Q: The target is an Xcc1710-like domain-containing protein from Pseudomonadota: MALQRTIDPRQKTFTAYGEGYVSVNSERFTQPVVVTPEQIFTDWPATDFASLTPAHFEYFLGLAPEVVLFGTGAKHTFPHPQLYRSLIEAGIAIEFMNTHAACRTYNILVAEDRKVVTAVLL

The starting minibinder is: SIARALRLFYGKDSEIFEYIYQEAKKEFGGELTEESILEFFEDYFGDFSPEVKEVLREAFLEFYRARQ

The predicted pose of the binder on its target:
Amino acid sequence: MALQRTIDPRQKTFTAYGEGYVSVNSERFTQPVVVTPEQIFTDWPATDFASLTPAHFEYFLGLAPEVVLFGTGAKHTFPHPQLYRSLIEAGIAIEFMNTHAACRTYNILVAEDRKVVTAVLL
Amino acid sequence: SIARALRLFYGKDSEIFEYIYQEAKKEFGGELTEESILEFFEDYFGDFSPEVKEVLREAFLEFYRARQ
């Protein structure tokens, strides 16, 4: 249950992260999540790097971000560009990093008032 | 614009270009040229729209040349 989806108007930031989890505004998640400054999304169907599909990346089109930060889990990996072609064709940049780095980078960009979406695998 | 947005995030230090460059080095060994690296670029971006591909191709060449 995400408090921020009901009555929390606060900007969403990663407040902790560790092995197998991230926390957003002190709420812990042990599943993949998508985070924007306004909302936390738990309906993203991605589970792990090996099972990623184009549809998992097309999910971000509706959020219209300037950039997607994609946390690939504990290990930094790069998916083939064919998986995220739709983002690049729409002028949406995407950067891949390990999940903890994605959390830190998101917090910096949000503090700079950038239009960022961060999606993390665990 | 799409071209401007892409130029902000994809340049001579791009991590995605670094990944592609390292894959090309595995395939061609030490015999990389601008022609061979651009053939490899087509393996990753070949079916992208011409306008987007042109922007990415220019950025990737800048990336490659910076490492010579």
């Amino acid at each position: 249950m995400a408090l921020q989806r009901t009555i929390d108007p606060r900007q969403k930031t990663f407040t902790a992260y560790g092995e197998g989890y991230v926390s957003v505004n002190s709420e812990r998640f042990t599943q993949p999540v998508v985070v924007t400054p306004e909302q936390i999304f738990t309906d993203w169907p991605a589970t792990d790097f090996a099972s990623l599909t184009p549809a998992h990346f097309e999910y971000f089109l509706g959020l219209a971000p300037e950039v997607v930060l994609f946390g690939t889990g504990a290990k930094h990996t790069f998916p083939h560009p064919q998986l995220y072609r739709s983002l690049i064709e729409a002028g949406i940049a995407i950067e891949f990093m390990n999940t903890h780095a994605a959390c830190r980078t998101y917090n910096i960009l949000v503090a700079e008032d950038r239009k960022v979406v961060t999606a993390v695998l665990l | 614009s799409i071209a401007r947005a892409l130029r902000l995030f994809y340049g001579k230090d791009s991590e995605i270009f670094e990944y592609i460059y390292q894959e090309a080095k595995k395939e061609f060994g030490g015999e990389l040229t601008e022609e061979s690296i651009l053939e490899f670029f087509e393996d990753y971006f070949g079916d992208f729209s011409p306008e987007v591909k042109e922007v990415l191709r220019e950025a990737f060449l800048e990336f490659y040349r910076a490492r010579q």

Every structure and binding verdict here comes from computation, not experiment.

Where does the binder mutant Asp47Met stand relative to the starting design?

A: Behind it in predicted binding, so the start remains the current lead. Asp47, in a binder loop, hydrogen-bonds through backbone to target Arg85. With methionine, the binder has no reliable placement. Losing a negative charge near that arginine may be the cost.

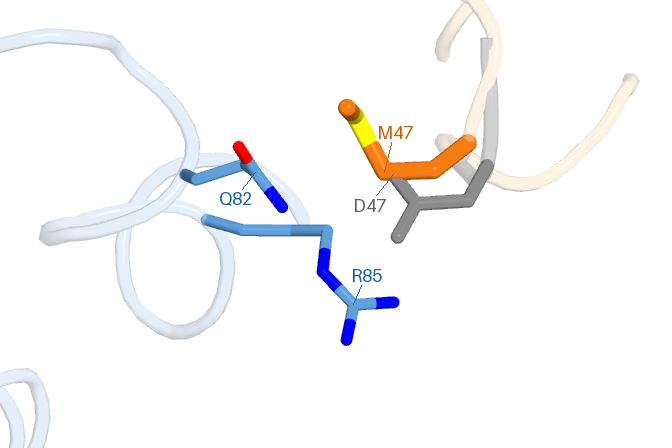
Asp47Met near target Gln82 and Arg85, with the old side chain gray, the new one orange and target residues blue. The close-ups each come from a single predicted structure, whose polar contacts are dashed; the text follows the consensus of the predictions, so the two can differ.

Q: Would Phe48Ile count as affinity maturation?

A: No, predicted affinity erodes sharply. In the same loop, Phe48 rests against target Arg85, Ile88 and Glu89, and the mutant's binding position is uncertain. Isoleucine is hydrophobic too, but probably cannot cover that helix surface as a flat ring does.

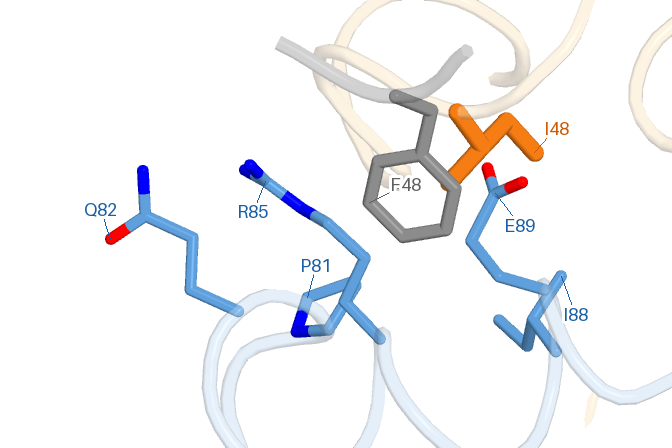
Phe48Ile with target Arg85, Ile88 and Glu89.

Q: Say we introduce Tyr44Ala. Gain, loss or no real change?

A: No real change is predicted, and the lead stays. Tyr44, in the binder's third helix, touches target His80 and Pro81 and makes a backbone hydrogen bond to Gln82. Alanine keeps only Pro81, and a hydrogen bond from binder Ser49 to target Glu89 also goes. The ring seems dispensable.

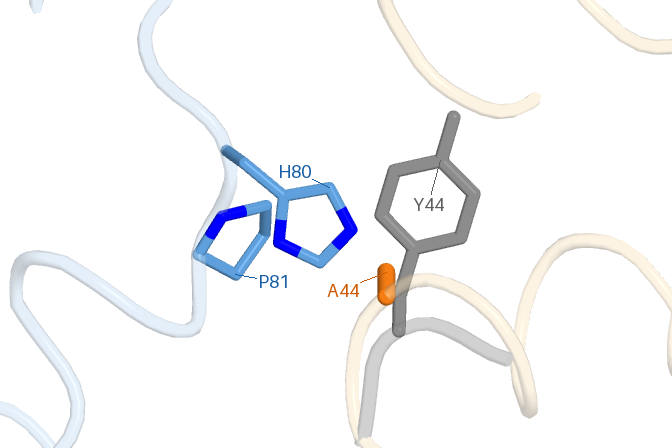
Tyr44Ala beside target His80 and Pro81.

Q: Is Tyr10His + Tyr19His + Leu56Tyr likely to make the binder stickier?

A: No, it is predicted to be less sticky. In the lead, Tyr10 lies against target Ile88 and Ala93 and hydrogen-bonds to the Ile94 backbone, Tyr19 meets target Phe78, and Leu56 grazes Ile88. The mutant cannot be placed with confidence, and no single mutation can be blamed.

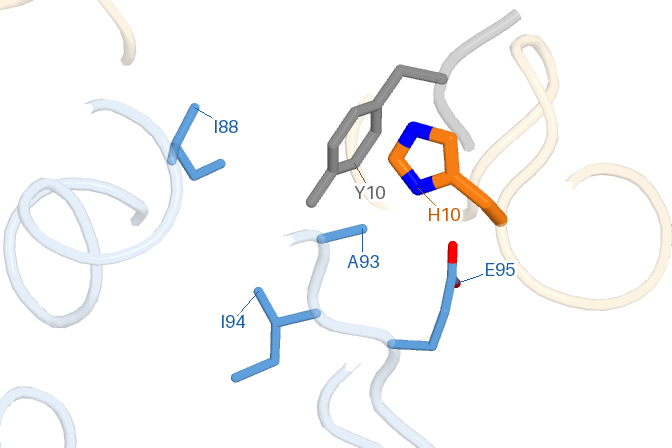
Tyr10His, overlaid on the earlier pose, with target Ile88, Ala93 and Ile94.

Q: In brief, what does Phe48Ala do to binding?

A: A steep predicted decline, with no dependable docking. A methyl group can hardly replace the ring's coverage of target Arg85, Ile88 and Glu89, which suggests this position needs bulk.

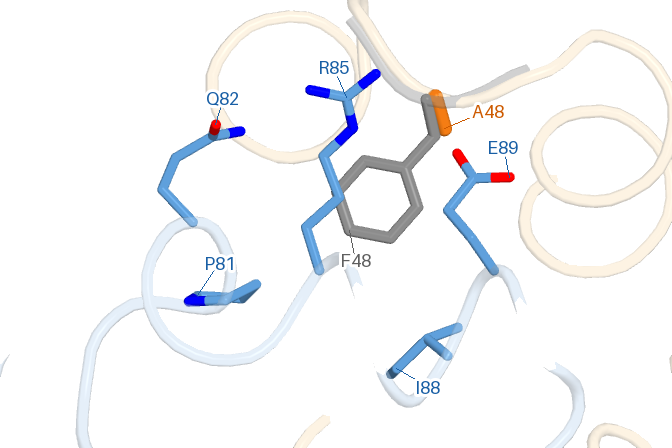
Phe48Ala, overlaid on the earlier pose, with target Arg85, Ile88 and Glu89.

Q: What is the expected outcome of Tyr44Met + Asp47Gln?

A: Probably diminished binding. The original pair contacts target His80, Pro81, Gln82 and Arg85, while the mutant's placement is unresolved. Since position 44 tolerates alanine, losing the aspartate is the likelier cause, though this mutant cannot separate the two.

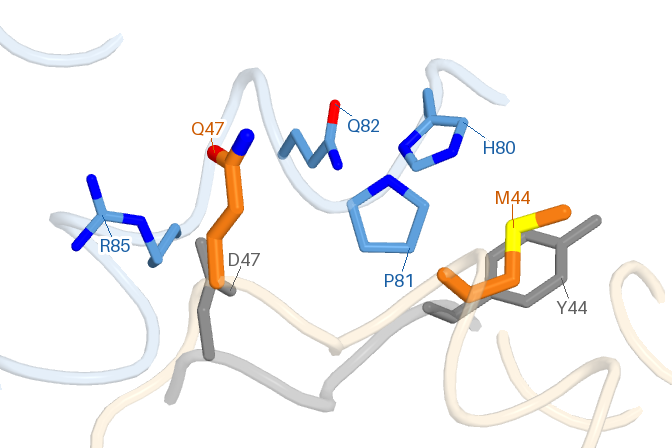
Tyr44Met + Asp47Gln near target His80, Pro81, Gln82 and Arg85.

Q: How does Tyr10Phe + Phe48Trp compare with the current lead?

A: Far behind in predicted binding, and without a trustworthy pose. Phenylalanine lacks the hydroxyl that probably bonds to the target's Ile94 backbone, and tryptophan may be too large against the target helix. Either could be responsible.

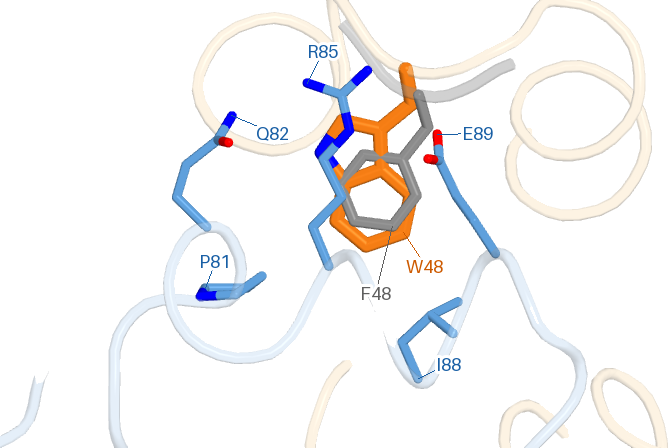
Phe48Trp with target Arg85, Ile88 and Glu89.

Q: Does Tyr19Asn mature affinity?

A: Yes, predicted affinity rises, and this becomes the current lead. The smaller residue in the second helix still touches target Phe78. Binder Ser14 gains a hydrogen bond to target Glu95, as do Glu15 and Ile16 through backbone. Removing the ring may let this stretch settle closer.

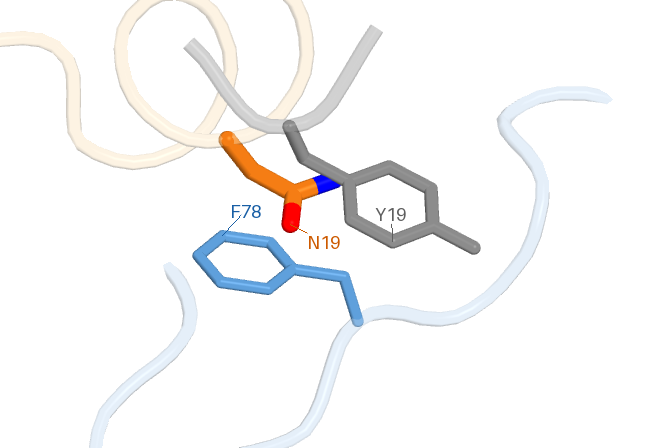
Tyr19Asn beside target Phe78.

Q: Suppose we add Arg4Glu. Gain, loss or neither?

A: A large predicted loss, leaving the binder's position in doubt. Arg4, in the first helix, has no consistent target contact, so contacts do not explain this. Reversing its charge might disturb the binder's fold or longer-range attraction.

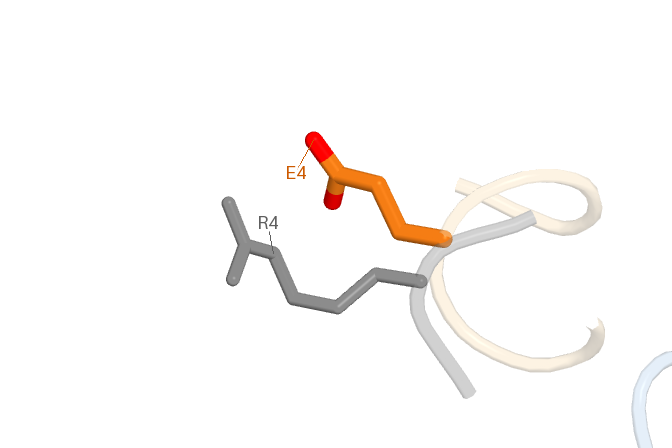
Arg4Glu, with no target residue close enough to draw.

Q: Should Ile2Val + Tyr44His be stickier?

A: Yes, it is modelled as stickier, and both mutations are carried forward. Valine in the first helix keeps isoleucine's contacts with target Ala90 and Gly91, and histidine keeps tyrosine's with Pro81. Unchanged contacts leave the gain unexplained.

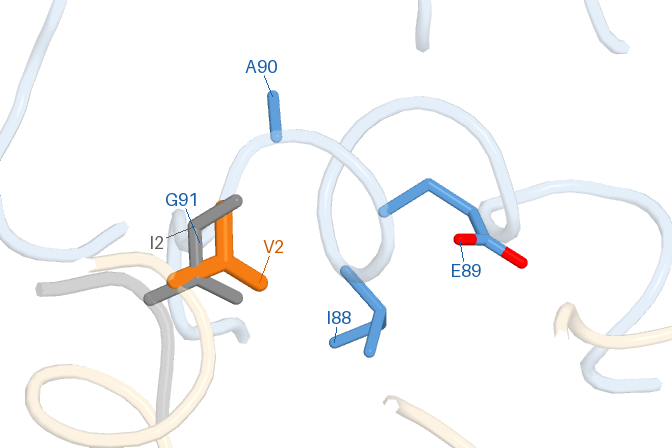
Ile2Val near target Ala90 and Gly91.

Q: Briefly, what follows from Asn19His + His44Tyr + Asp47Glu?

A: A marked decline in predicted binding. Positions 19 and 44 keep target Phe78 and Pro81, while position 47 trades contact with Gln82 for a backbone hydrogen bond to Arg85. Binder Leu6 loses target Gly91, and binder Ile16 loses target Ile94. Three larger side chains may shift the fit.

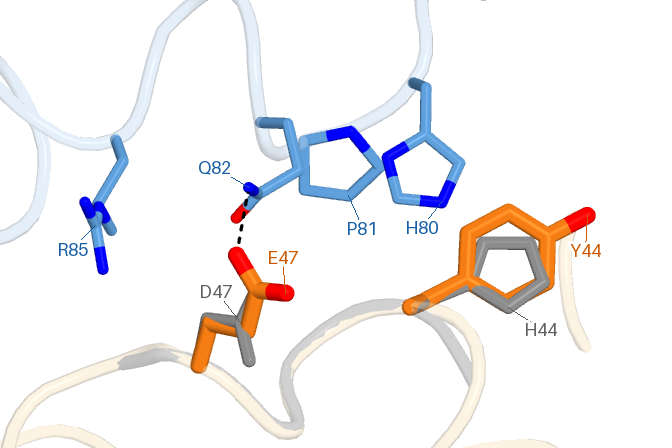
Asp47Glu + His44Tyr near target Pro81, Gln82 and Arg85.

Q: What should we expect from Ala5Phe + Leu6Phe + Asp47Ile?

A: Probably much weaker binding, with no clear docking arrangement. In the lead, Ala5 brushes target Gly91, Leu6 sits against Ile88 and Gly91, and Asp47 touches Gln82. Two new rings could crowd the first helix, but the aspartate's removal may also matter.

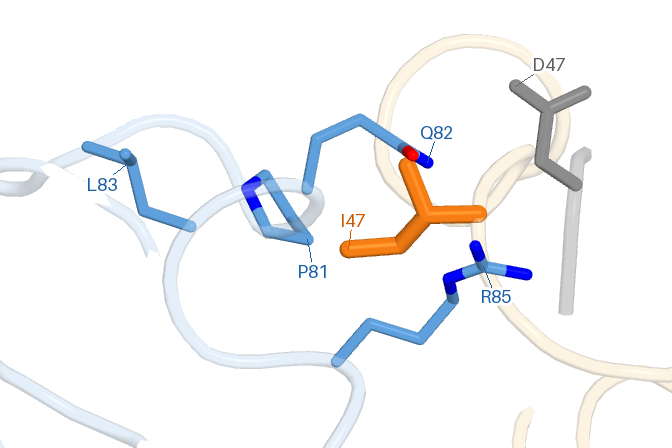
Asp47Ile, overlaid on the earlier pose, near target Gln82 and Arg85.

Q: Where does Tyr10Leu + Asp43Gly + Leu56Ala stand?

A: Far behind the current lead in predicted binding, and its pose is unreliable. It replaces the tyrosine serving target Ile88, Ala93 and Ile94, and shortens the leucine near Ile88. Glycine might also loosen the third helix, where Asp43 makes a backbone hydrogen bond to target His80.

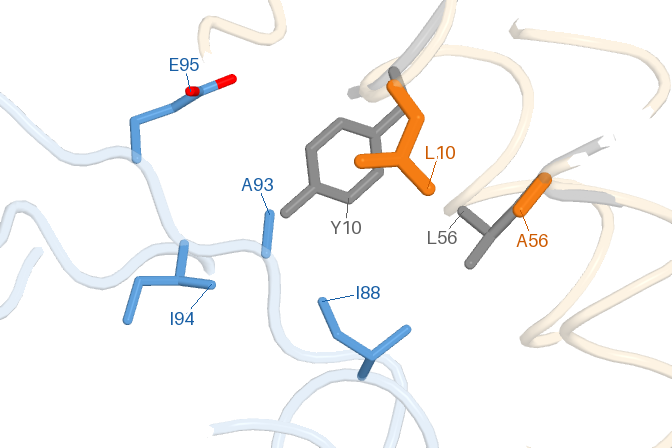
Tyr10Leu + Leu56Ala, overlaid on the earlier pose, with target Ile88, Ala93 and Ile94.

Q: Would Ser14Glu be an affinity-maturing mutation?

A: No, computed affinity falls steeply, and no convincing pose emerges. Ser14, in a binder loop, hydrogen-bonds to target Glu95. Swapping that small donor for a carboxylate probably sets two negative charges against each other.

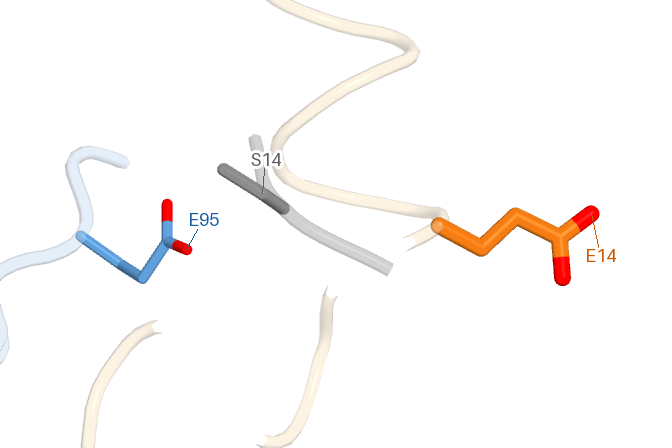
Ser14Glu beside target Glu95.

Q: Say we make Ala5Arg + Phe9Asn. Gain, loss or no change?

A: A predicted gain, giving a new lead. Arg5 lies against target Gly91, which alanine only brushes. Asn9 gives up phenylalanine's contacts with target Val67 and Glu95, keeps Ala93 and hydrogen-bonds to the Gly91 backbone. Binder His44 gains target His80 and Phe48 gains Glu89, while binder Val2 and Leu6 lose Gly91 and Tyr10 loses Ala93. Polar residues may suit this exposed backbone, but the credit belongs to the pair.

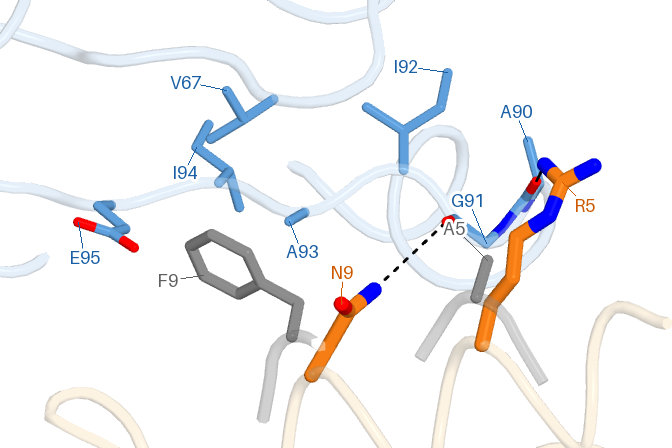
Phe9Asn + Ala5Arg with target Val67, Gly91, Ala93 and Glu95.

Q: Is Glu15Arg likely to increase stickiness?

A: Yes, by prediction, and it joins the lead. Both residues touch target Phe78 from the second helix. Arginine may suit the aromatic ring better, and its positive charge could complement nearby target Glu95, though no new salt bridge appears.

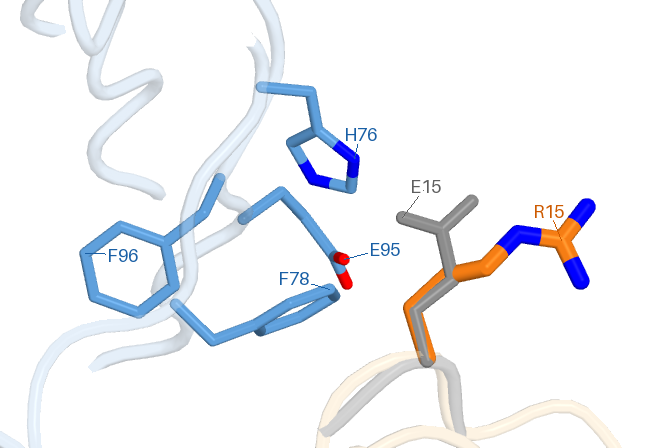
Glu15Arg with target Phe78 and Glu95.

Q: What does Arg15Gly do?

A: Predicted binding declines, so arginine stays. Glycine scarcely reaches target Phe78, suggesting that a long side chain helps here. It may also destabilize the helix.

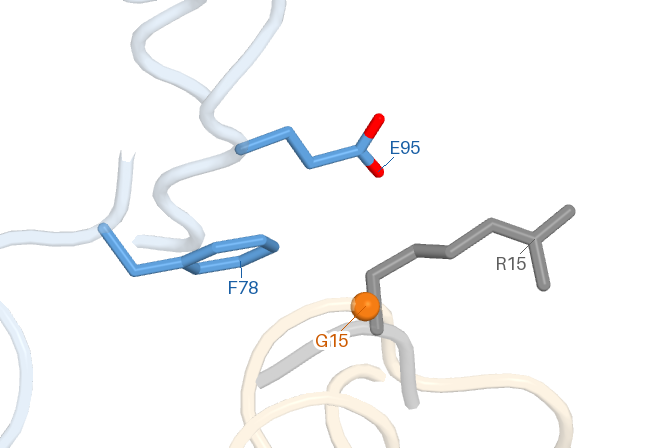
Arg15Gly near target Phe78 and Glu95.

Q: What is expected of Ile16Tyr + Asn19Thr + Phe45Ile?

A: Probably greatly diminished binding, with the placement uncertain. In the lead, Ile16 nestles among target Phe78, Tyr84 and Phe96, Asn19 touches Phe78, and Phe45 meets Pro81. Tyrosine could overfill that aromatic patch, but the other mutations may contribute.

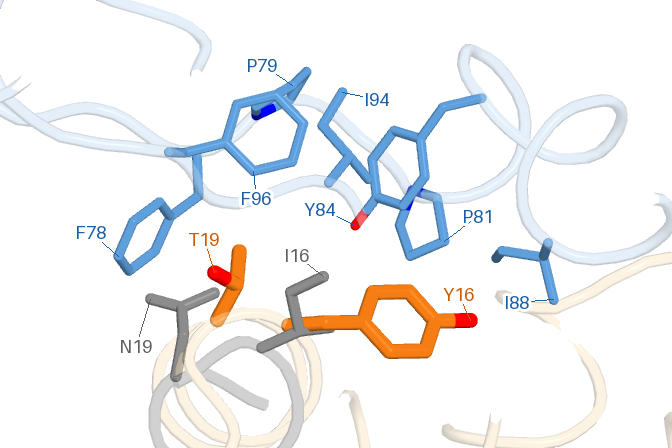
Ile16Tyr + Asn19Thr with target Phe78, Tyr84 and Phe96.

Q: How does Lys12Ala + Asp43Glu + Glu62Lys compare with the current lead?

A: It is ahead in predicted binding, and all three are kept. Positions 12 and 62 make no lasting target contact before or after, and Glu43 retains the backbone hydrogen bond to target His80. Binder Ser49 gains a hydrogen bond to target Glu89, while binder Asp47 loses a salt bridge with Arg85. That exchange does not clearly explain the gain.

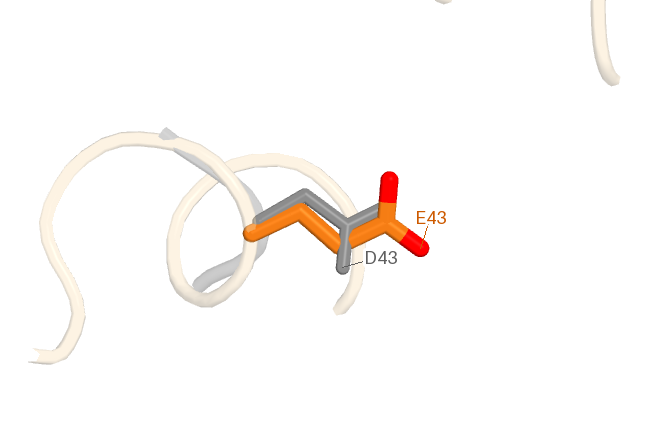
Asp43Glu, with no target residue near enough to show.

Q: Which design is best overall?

A: That last mutant, which has a confidently modelled interface and far better predicted binding than the start: SVARRLRLNYGADSRIFENIYQEAKKEFGGELTEESILEFFEEHFGDFSPEVKEVLREAFLKFYRARQ

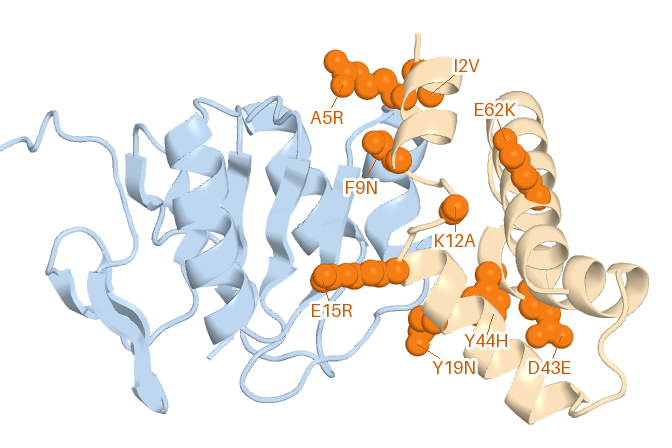
The final complex, with the target pale blue, the binder pale orange and side chains that differ from the start as orange spheres.

Q: What does this target want from a binder?

A: The predictions favor hydrophobic side chains of the right shape along its helix: binder Phe48 across target Pro81, Arg85, Ile88 and Glu89, with Leu6, Tyr10 and Leu56 on Ile88 and Phe45 on Pro81. Binder Ile16 fits among target Phe78, Tyr84 and Phe96. Of these binder positions, only 48 is tested alone, and both isoleucine and alanine fare far worse there.

Around that core, they favor arginine at 15 and the compact Asn19 beside target Phe78, the Arg5 and Asn9 pair near Gly91 and Ala93, Asp47 by Arg85, and Ser49 bonding to Glu89. Position 44 does not appear to need a large ring.

They argue against replacing Phe48 or Asp47, putting glycine at 15, or placing glutamate at 14 or 15 near target Glu95. Arg4 also seems worth keeping, although it makes no steady contact with the target.